# Reshaping a minibinder for a Lactobacillus SLAP domain

The surface we want to cover is mostly loop. It offers exposed backbone, tyrosines and a leucine, with positively charged side chains nearby. It belongs to a SLAP domain-containing protein from Lactobacillus, and our binder is a helical miniprotein of 65 residues.

Target sequence: VMHNTYVYDQNGALKNGEYFAGQSIGTYGTKIIDGKKYYSLGDNSFVKANNVSGIKRRLTHNAYLYNAKGKRANRKVLKKHKSVVTYGGSVKIHGKRFYIVGKNRYIKKANF

Starting binder: MIEKYREAAAAFLAEHEDMSKEQARRIIERNKKGVTEEEAREIFSNPDLDPEEKSREFIRRLIQQ

Modelled complex:
């Protein structure tokens, strides 16, 4: 799991349960619910695939890679229009929103 | 009343789970009896929680019904 995730039933309704980034989970297949991909955990339990395998988003601006402390992780600059895999929804770091793009790697949401 | 608390939770859920606000609102409303107005007021008046933590606690109680 790359991003914290809630658990859903086969109809996309919330169930009791939550998984956290860094936890390993076993999955048994996929299902499309409301046009979005989910992974099955068995026992009528599903997690959004976005939180596990991510989705591809295209940059609209050049972007830096940041770490969890909100500091640049390296000097790499990702060019606008490049596609990047992001995991889950945005997370807040020092009042700004970022997407997770890798282990301890974030890109500002504003660049997408 | 409780409507503003539900809207705050829906905004959080939409952003957290990368879904539309409309879908998040529908999910929250599907479970609306899981959190009372008194419980919502208790959560949102808690000075130890920031706005995001308040929404997260609202959802936690919603799913534990």
């Amino acid at each position: 799991v790359m991003h914290n995730t809630y658990v859903y039933d086969q109809n996309g309704a919330l169930k009791n349960g939550e998984y956290f980034a860094g936890q390993s989970i076993g999955t048994y297949g996929t299902k499309i619910i409301d046009g979005k991909k989910y992974y099955s955990l068995g026992d009528n339990s599903f997690v959004k695939a976005n939180n596990v395998s991510g989705i591809k988003r295209r940059l609209t601006h050049n972007a830096y890679l940041y770490n969890a402390k909100g500091k640049r992780a390296n000097r790499k600059v990702l060019k606008k229009h490049k596609s990047v895999v992001t995991y889950g929804g945005s997370v807040k770091i020092h009042g700004k929103r970022f997407y997770i793009v890798g282990k301890n790697r974030y890109i500002k949401k504003a660049n997408f | 009343m409780i409507e503003k608390y539900r809207e705050a939770a829906a905004a959080f859920l939409a952003e957290h789970e990368d879904m539309s606000k409309e879908q998040a609102r529908r999910i929250i409303e599907r479970n609306k009896k899981g959190v009372t107005e008194e419980e919502a007021r208790e959560i949102f008046s808690n000075p130890d929680l920031d706005p995001e933590e308040k929404s997260r606690e609202f959802i936690r109680r919603l799913i534990q019904q």

Every structure and binding verdict here comes from calculation, with no experimental measurement behind it. Each variant mutates the binder in the best design so far and is compared with that design.

## H16V+N31T

We begin with binder H16, which rests against target H3 and Y6 and makes a backbone hydrogen bond with G89. Binder N31, in a loop, only grazes target L14.

Predicted binding is improved, and we keep both mutations. V16 retains the backbone bond, while T31 hydrogen-bonds to the backbone of target L14. Elsewhere, binder I27 reaches target Y8, and binder R30 pairs with target D34. These additions may explain the gain.

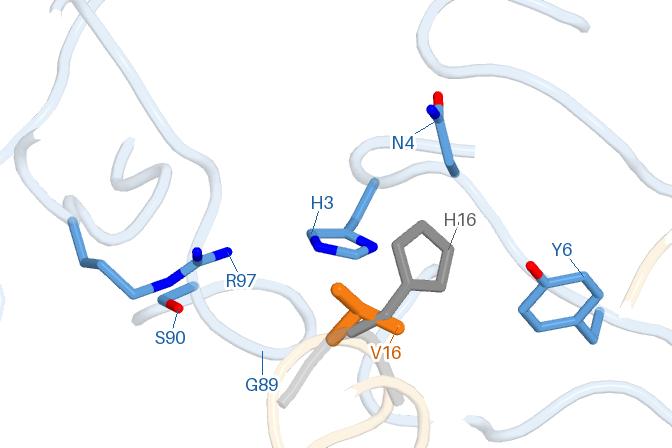
H16V near target H3, Y6 and G89, with the old side chain gray, the new one orange and target residues blue. The close-ups each come from a single predicted structure, whose polar contacts are dashed; some don't hold up in repeat predictions, and the text doesn't count them.

## E15K+E17Y+I27Q+R30Y

In helix 1, binder E15 hydrogen-bonds to target S90 and forms a salt bridge with K109, while binder E17 hydrogen-bonds to target Y8 and N51. In helix 2, I27 touches target Y8 and L14, and R30 bridges to target D34.

The calculation strongly disfavors this variant and finds no reliable complex. Putting lysine beside target K109 is one plausible cause among several.

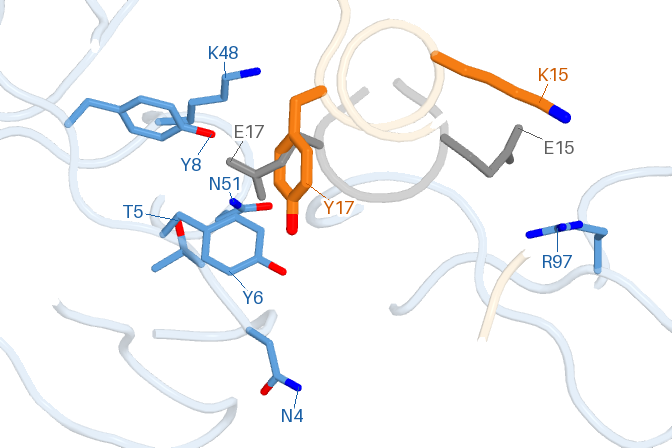
E17Y and E15K with target Y6, Y8, N51 and R97.

## F12Y+E52D

Binder F12 leans on target Y6. Binder E52, in helix 4, touches target K92 and pairs with R97.

Predicted binding is essentially unchanged, so neither mutation stays. Y12 hardly reaches target Y6, but D52 bridges to both K92 and R97, and binder R56 pairs with target E18. Losses and gains may cancel.

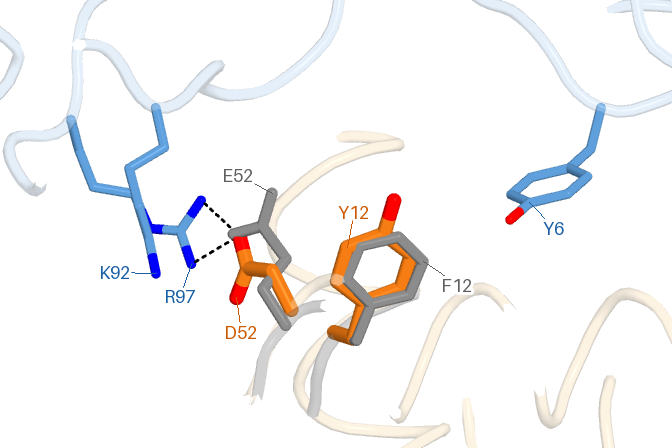
E52D and F12Y with target Y6, K92 and R97.

## E15P+E17L+Q23F+I27V

Here both helix 1 glutamates go, along with binder Q23, which brushes target D34, and I27, which sits against target Y8 and L14.

We expect a much weaker binder, and its placement is uncertain. Proline lacks a backbone NH and leucine has no polar tip, so the hydrogen bonds around target S90 and N51 probably suffer.

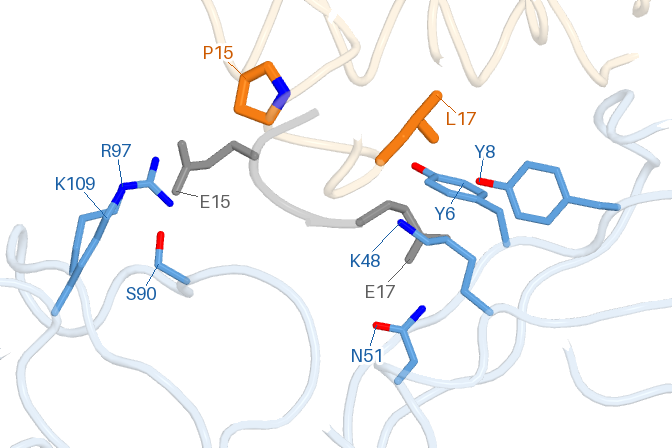
E17L and E15P with target Y8, N51, S90 and K109.

## E52H+I63L

Binder E52 supplies the salt bridge to target R97, and I63, in the same helix, lies along target L14, K15 and N16.

This pair is predicted to weaken binding greatly, leaving no trustworthy pose. Histidine gives up the negative charge and leucine branches differently from isoleucine; either could matter.

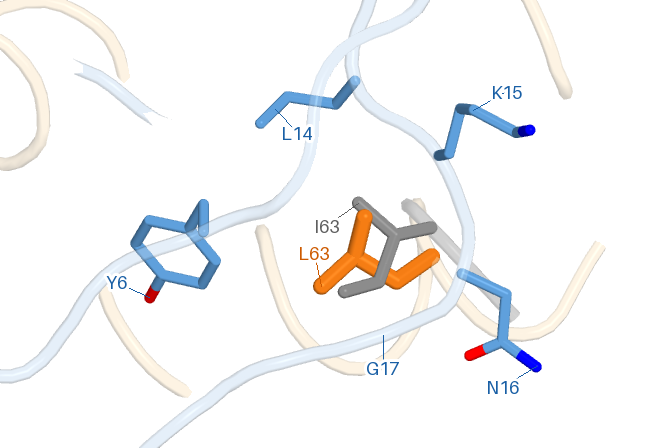
I63L beside target L14, K15 and N16.

## I27W+T31M

Now consider the binder residues flanking target L14: I27 contacts its side chain, and T31 bonds to its backbone.

Predicted binding is sharply reduced, with no dependable arrangement of the chains. Tryptophan may be too bulky here, and methionine lacks threonine's hydroxyl.

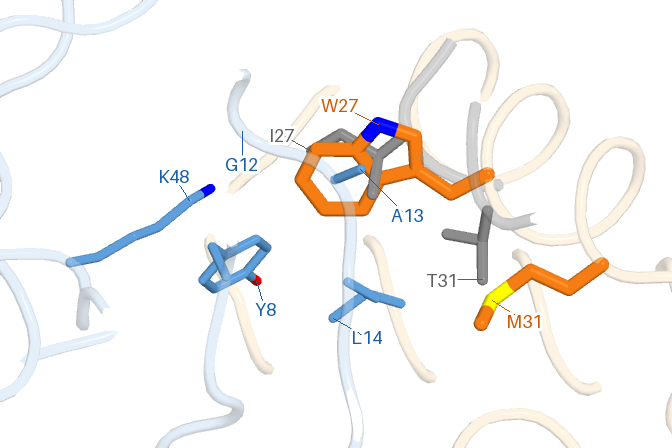
I27W and T31M near target Y8 and L14.

## E15D+I27E

Binder E15, which reaches target S90 and K109, becomes shorter. I27, against target Y8 and L14, becomes charged.

The variant is expected to be a weaker binder. D15 keeps the backbone bond with target S90 and bridges to R97, but loses K109. E27 bonds to the backbone of target L14 but leaves Y8, and binder R30 loses target N11 and D34. Reach at 15 and nonpolar character at 27 may both count.

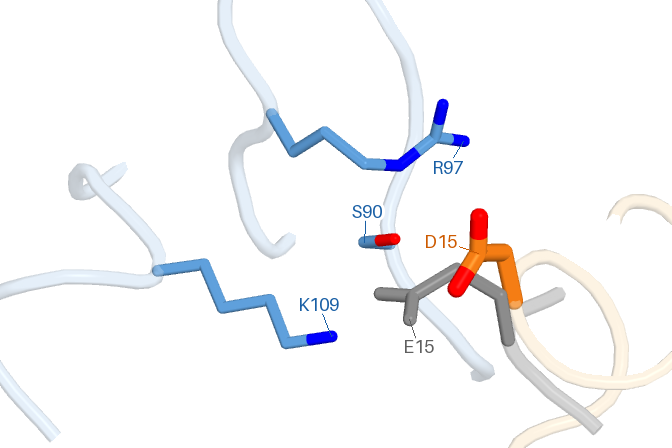
E15D with target S90, R97 and K109.

## M1S+I27V+E42A+L62Q

Binder M1 and E42 have no lasting contact with the target. L62 skims target L14, and I27 meets both Y8 and L14.

The calculation strongly favors this variant, and all four mutations carry forward. V27 keeps the same partners, while S1, A42 and Q62 make no steady contact. The contacts do not explain the gain, and we cannot credit any single mutation.

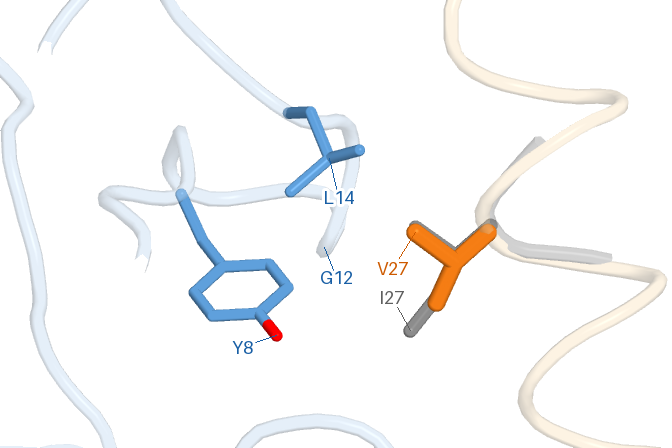
I27V beside target Y8 and L14.

## V16S+E17Y+V27F+I63N

Binder V16 bonds through backbone to target H3 and G89, and E17 bonds to target Y8 and N51. V27 covers target Y8 and L14, while I63 touches target Y6, L14 and N16.

Predicted binding falls steeply, and no convincing complex emerges. Losing the carboxylate at 17, crowding 27 or making 63 polar could each contribute.

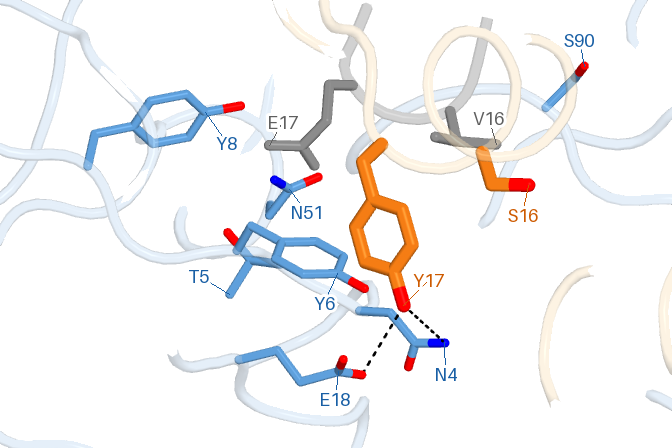
E17Y and V16S near target Y6, Y8 and N51.

## K54R+I63M

Both positions lie in binder helix 4. K54 makes no steady target contact, whereas I63 meets target Y6, L14 and N16.

Predicted binding stays about level, and we keep neither. R54 remains unengaged. M63 exchanges target L14 for G17 and adds a backbone hydrogen bond with N16, apparently an even trade.

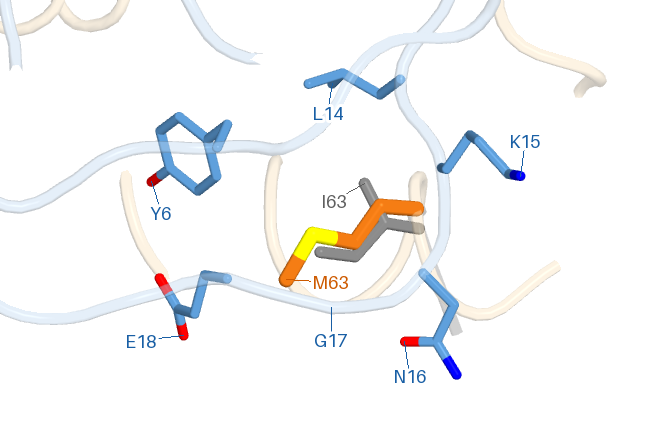
I63M with target Y6, L14, N16 and G17.

## S55A+I63M

The same isoleucine, against target Y6, L14 and N16, now changes alongside binder S55, which has no regular partner on the target.

The calculation shows no real preference, so the best design so far stands. A55 adds no contact, and M63 again gains the backbone bond to target N16 while giving up L14.

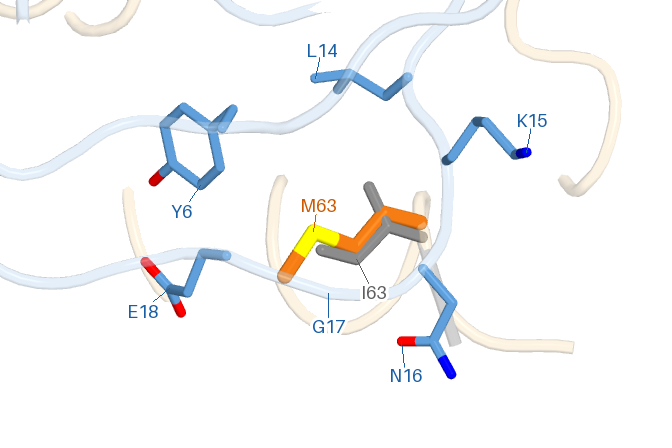
I63M near target Y6, L14 and N16.

## E15D+E17L

This variant changes only the glutamates linking binder helix 1 to target S90 and K109 on one side, and Y8 and N51 on the other.

It is predicted to weaken binding severely, and the model cannot place it with confidence. Since E15D appeared earlier with a milder loss, removing the polar group at 17 probably adds to the damage.

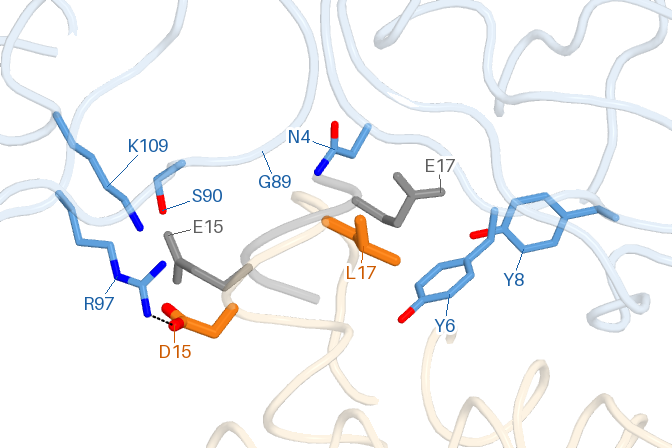
E17L and E15D with target Y8, S90 and K109.

## E15D+I59Y

We shorten binder E15, the partner of target K109, and enlarge binder I59, which rests on target Y6.

A far weaker binder is expected, with no settled pose. Tyrosine may crowd target Y6, compounding the shorter reach of aspartate.

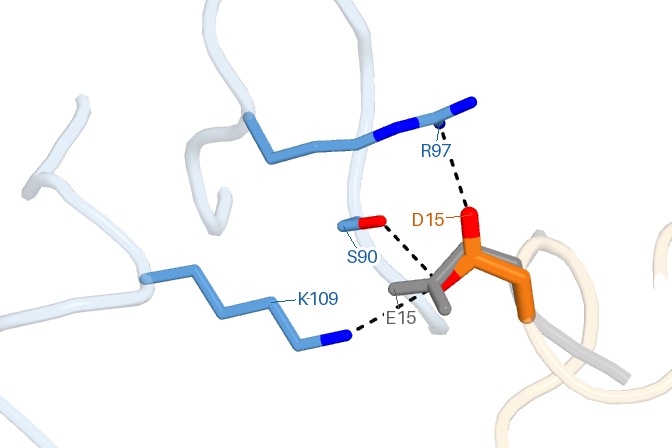
E15D beside target S90, R97 and K109.

## T31N+E52D

Binder T31 touches target L14 and bonds to its backbone. E52 contacts target K92 and bridges to R97.

Predicted binding is reduced. D52 pairs with both target K92 and R97, but N31 loses the hydrogen bond and scarcely meets L14. Because E52D was tolerated alongside F12Y, losing threonine is the likelier cause.

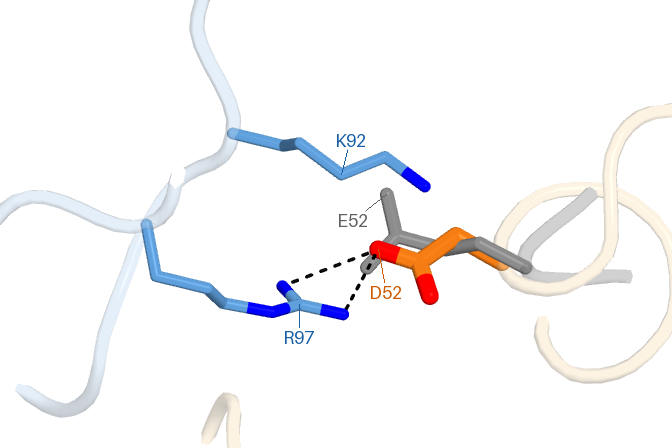
E52D with target K92 and R97.

## K33P+I63M

Binder K33 sits in a loop, without steady target contact. I63 still lies against target Y6, L14 and N16.

This variant is expected to be a stronger binder, and we adopt both mutations. M63 touches target Y6, N16 and G17 and bonds to the N16 backbone; P33 makes no lasting contact. I63M brought no gain with other partners, so proline may help by stiffening the loop, though it is never tested alone.

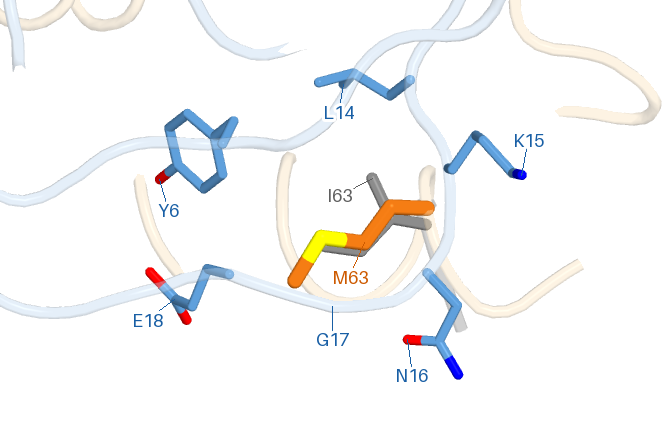
I63M alongside target Y6, N16 and G17.

## E15P+V16A+D18E+M63F

Binder E15 and V16 hold the backbone of target S90 and G89. Binder D18 bonds to target K48 and N50 and pairs with R57, while M63 lies along target Y6, N16 and G17.

The variant is heavily disfavored by the calculation, which yields no credible complex. Proline may disrupt the backbone pairing, though the other mutations could share the blame.

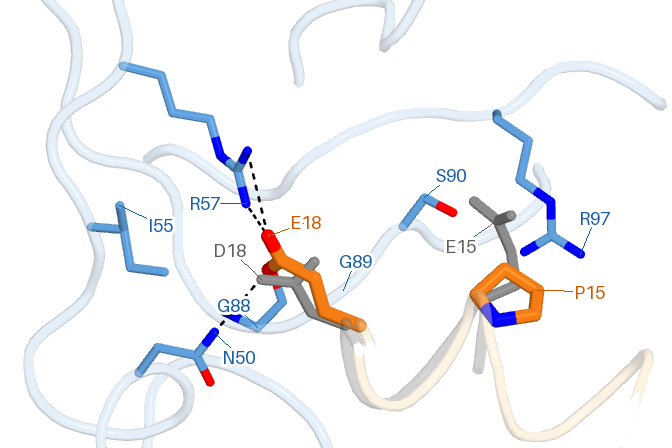
D18E and E15P with target N50, R57, G89 and S90.

## What this target wants

The best design overall comes from the K33P+I63M variant and carries M1S+H16V+I27V+N31T+K33P+E42A+L62Q+I63M. Its modelled interface is confident, and it is expected to be a much stronger binder than the start.

Final binder: SIEKYREAAAAFLAEVEDMSKEQARRVIERTKPGVTEEEARAIFSNPDLDPEEKSREFIRRQMQQ

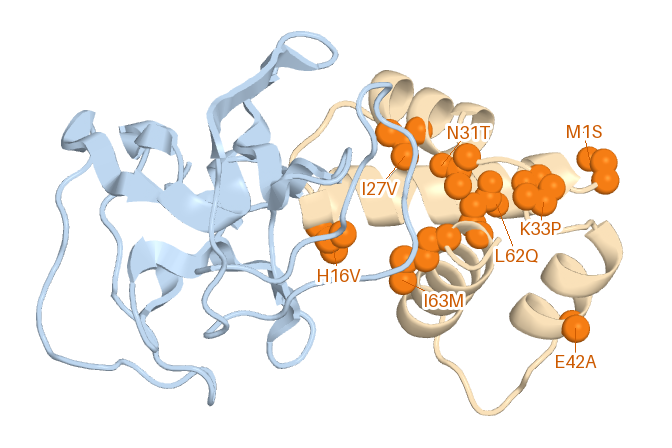
The final complex, with the target pale blue, the binder pale orange and side chains that differ from the start as orange spheres.

The predictions favor a polar anchor at the end of binder helix 1: glutamate at 15 for target S90 and K109, valine at 16 with its backbone bonded to target G89, glutamate at 17 for target Y8 and N51, and aspartate at 18 for target N50 and R57. Binder R30 pairs with target D34, and an acid at binder 52 suits target R97.

Around target Y8 and L14, they favor a compact nonpolar side chain at binder 27 and threonine at 31. Target Y6 is covered by binder L13, I59 and M63, with isoleucine also workable at 63. Proline at binder 33 may help indirectly.

The calculations argue against replacing binder E15 or E17, putting aromatic or polar residues at 27, enlarging 59, or removing the acid at 52. Those mutations always come in combinations, so each individual warning remains an inference.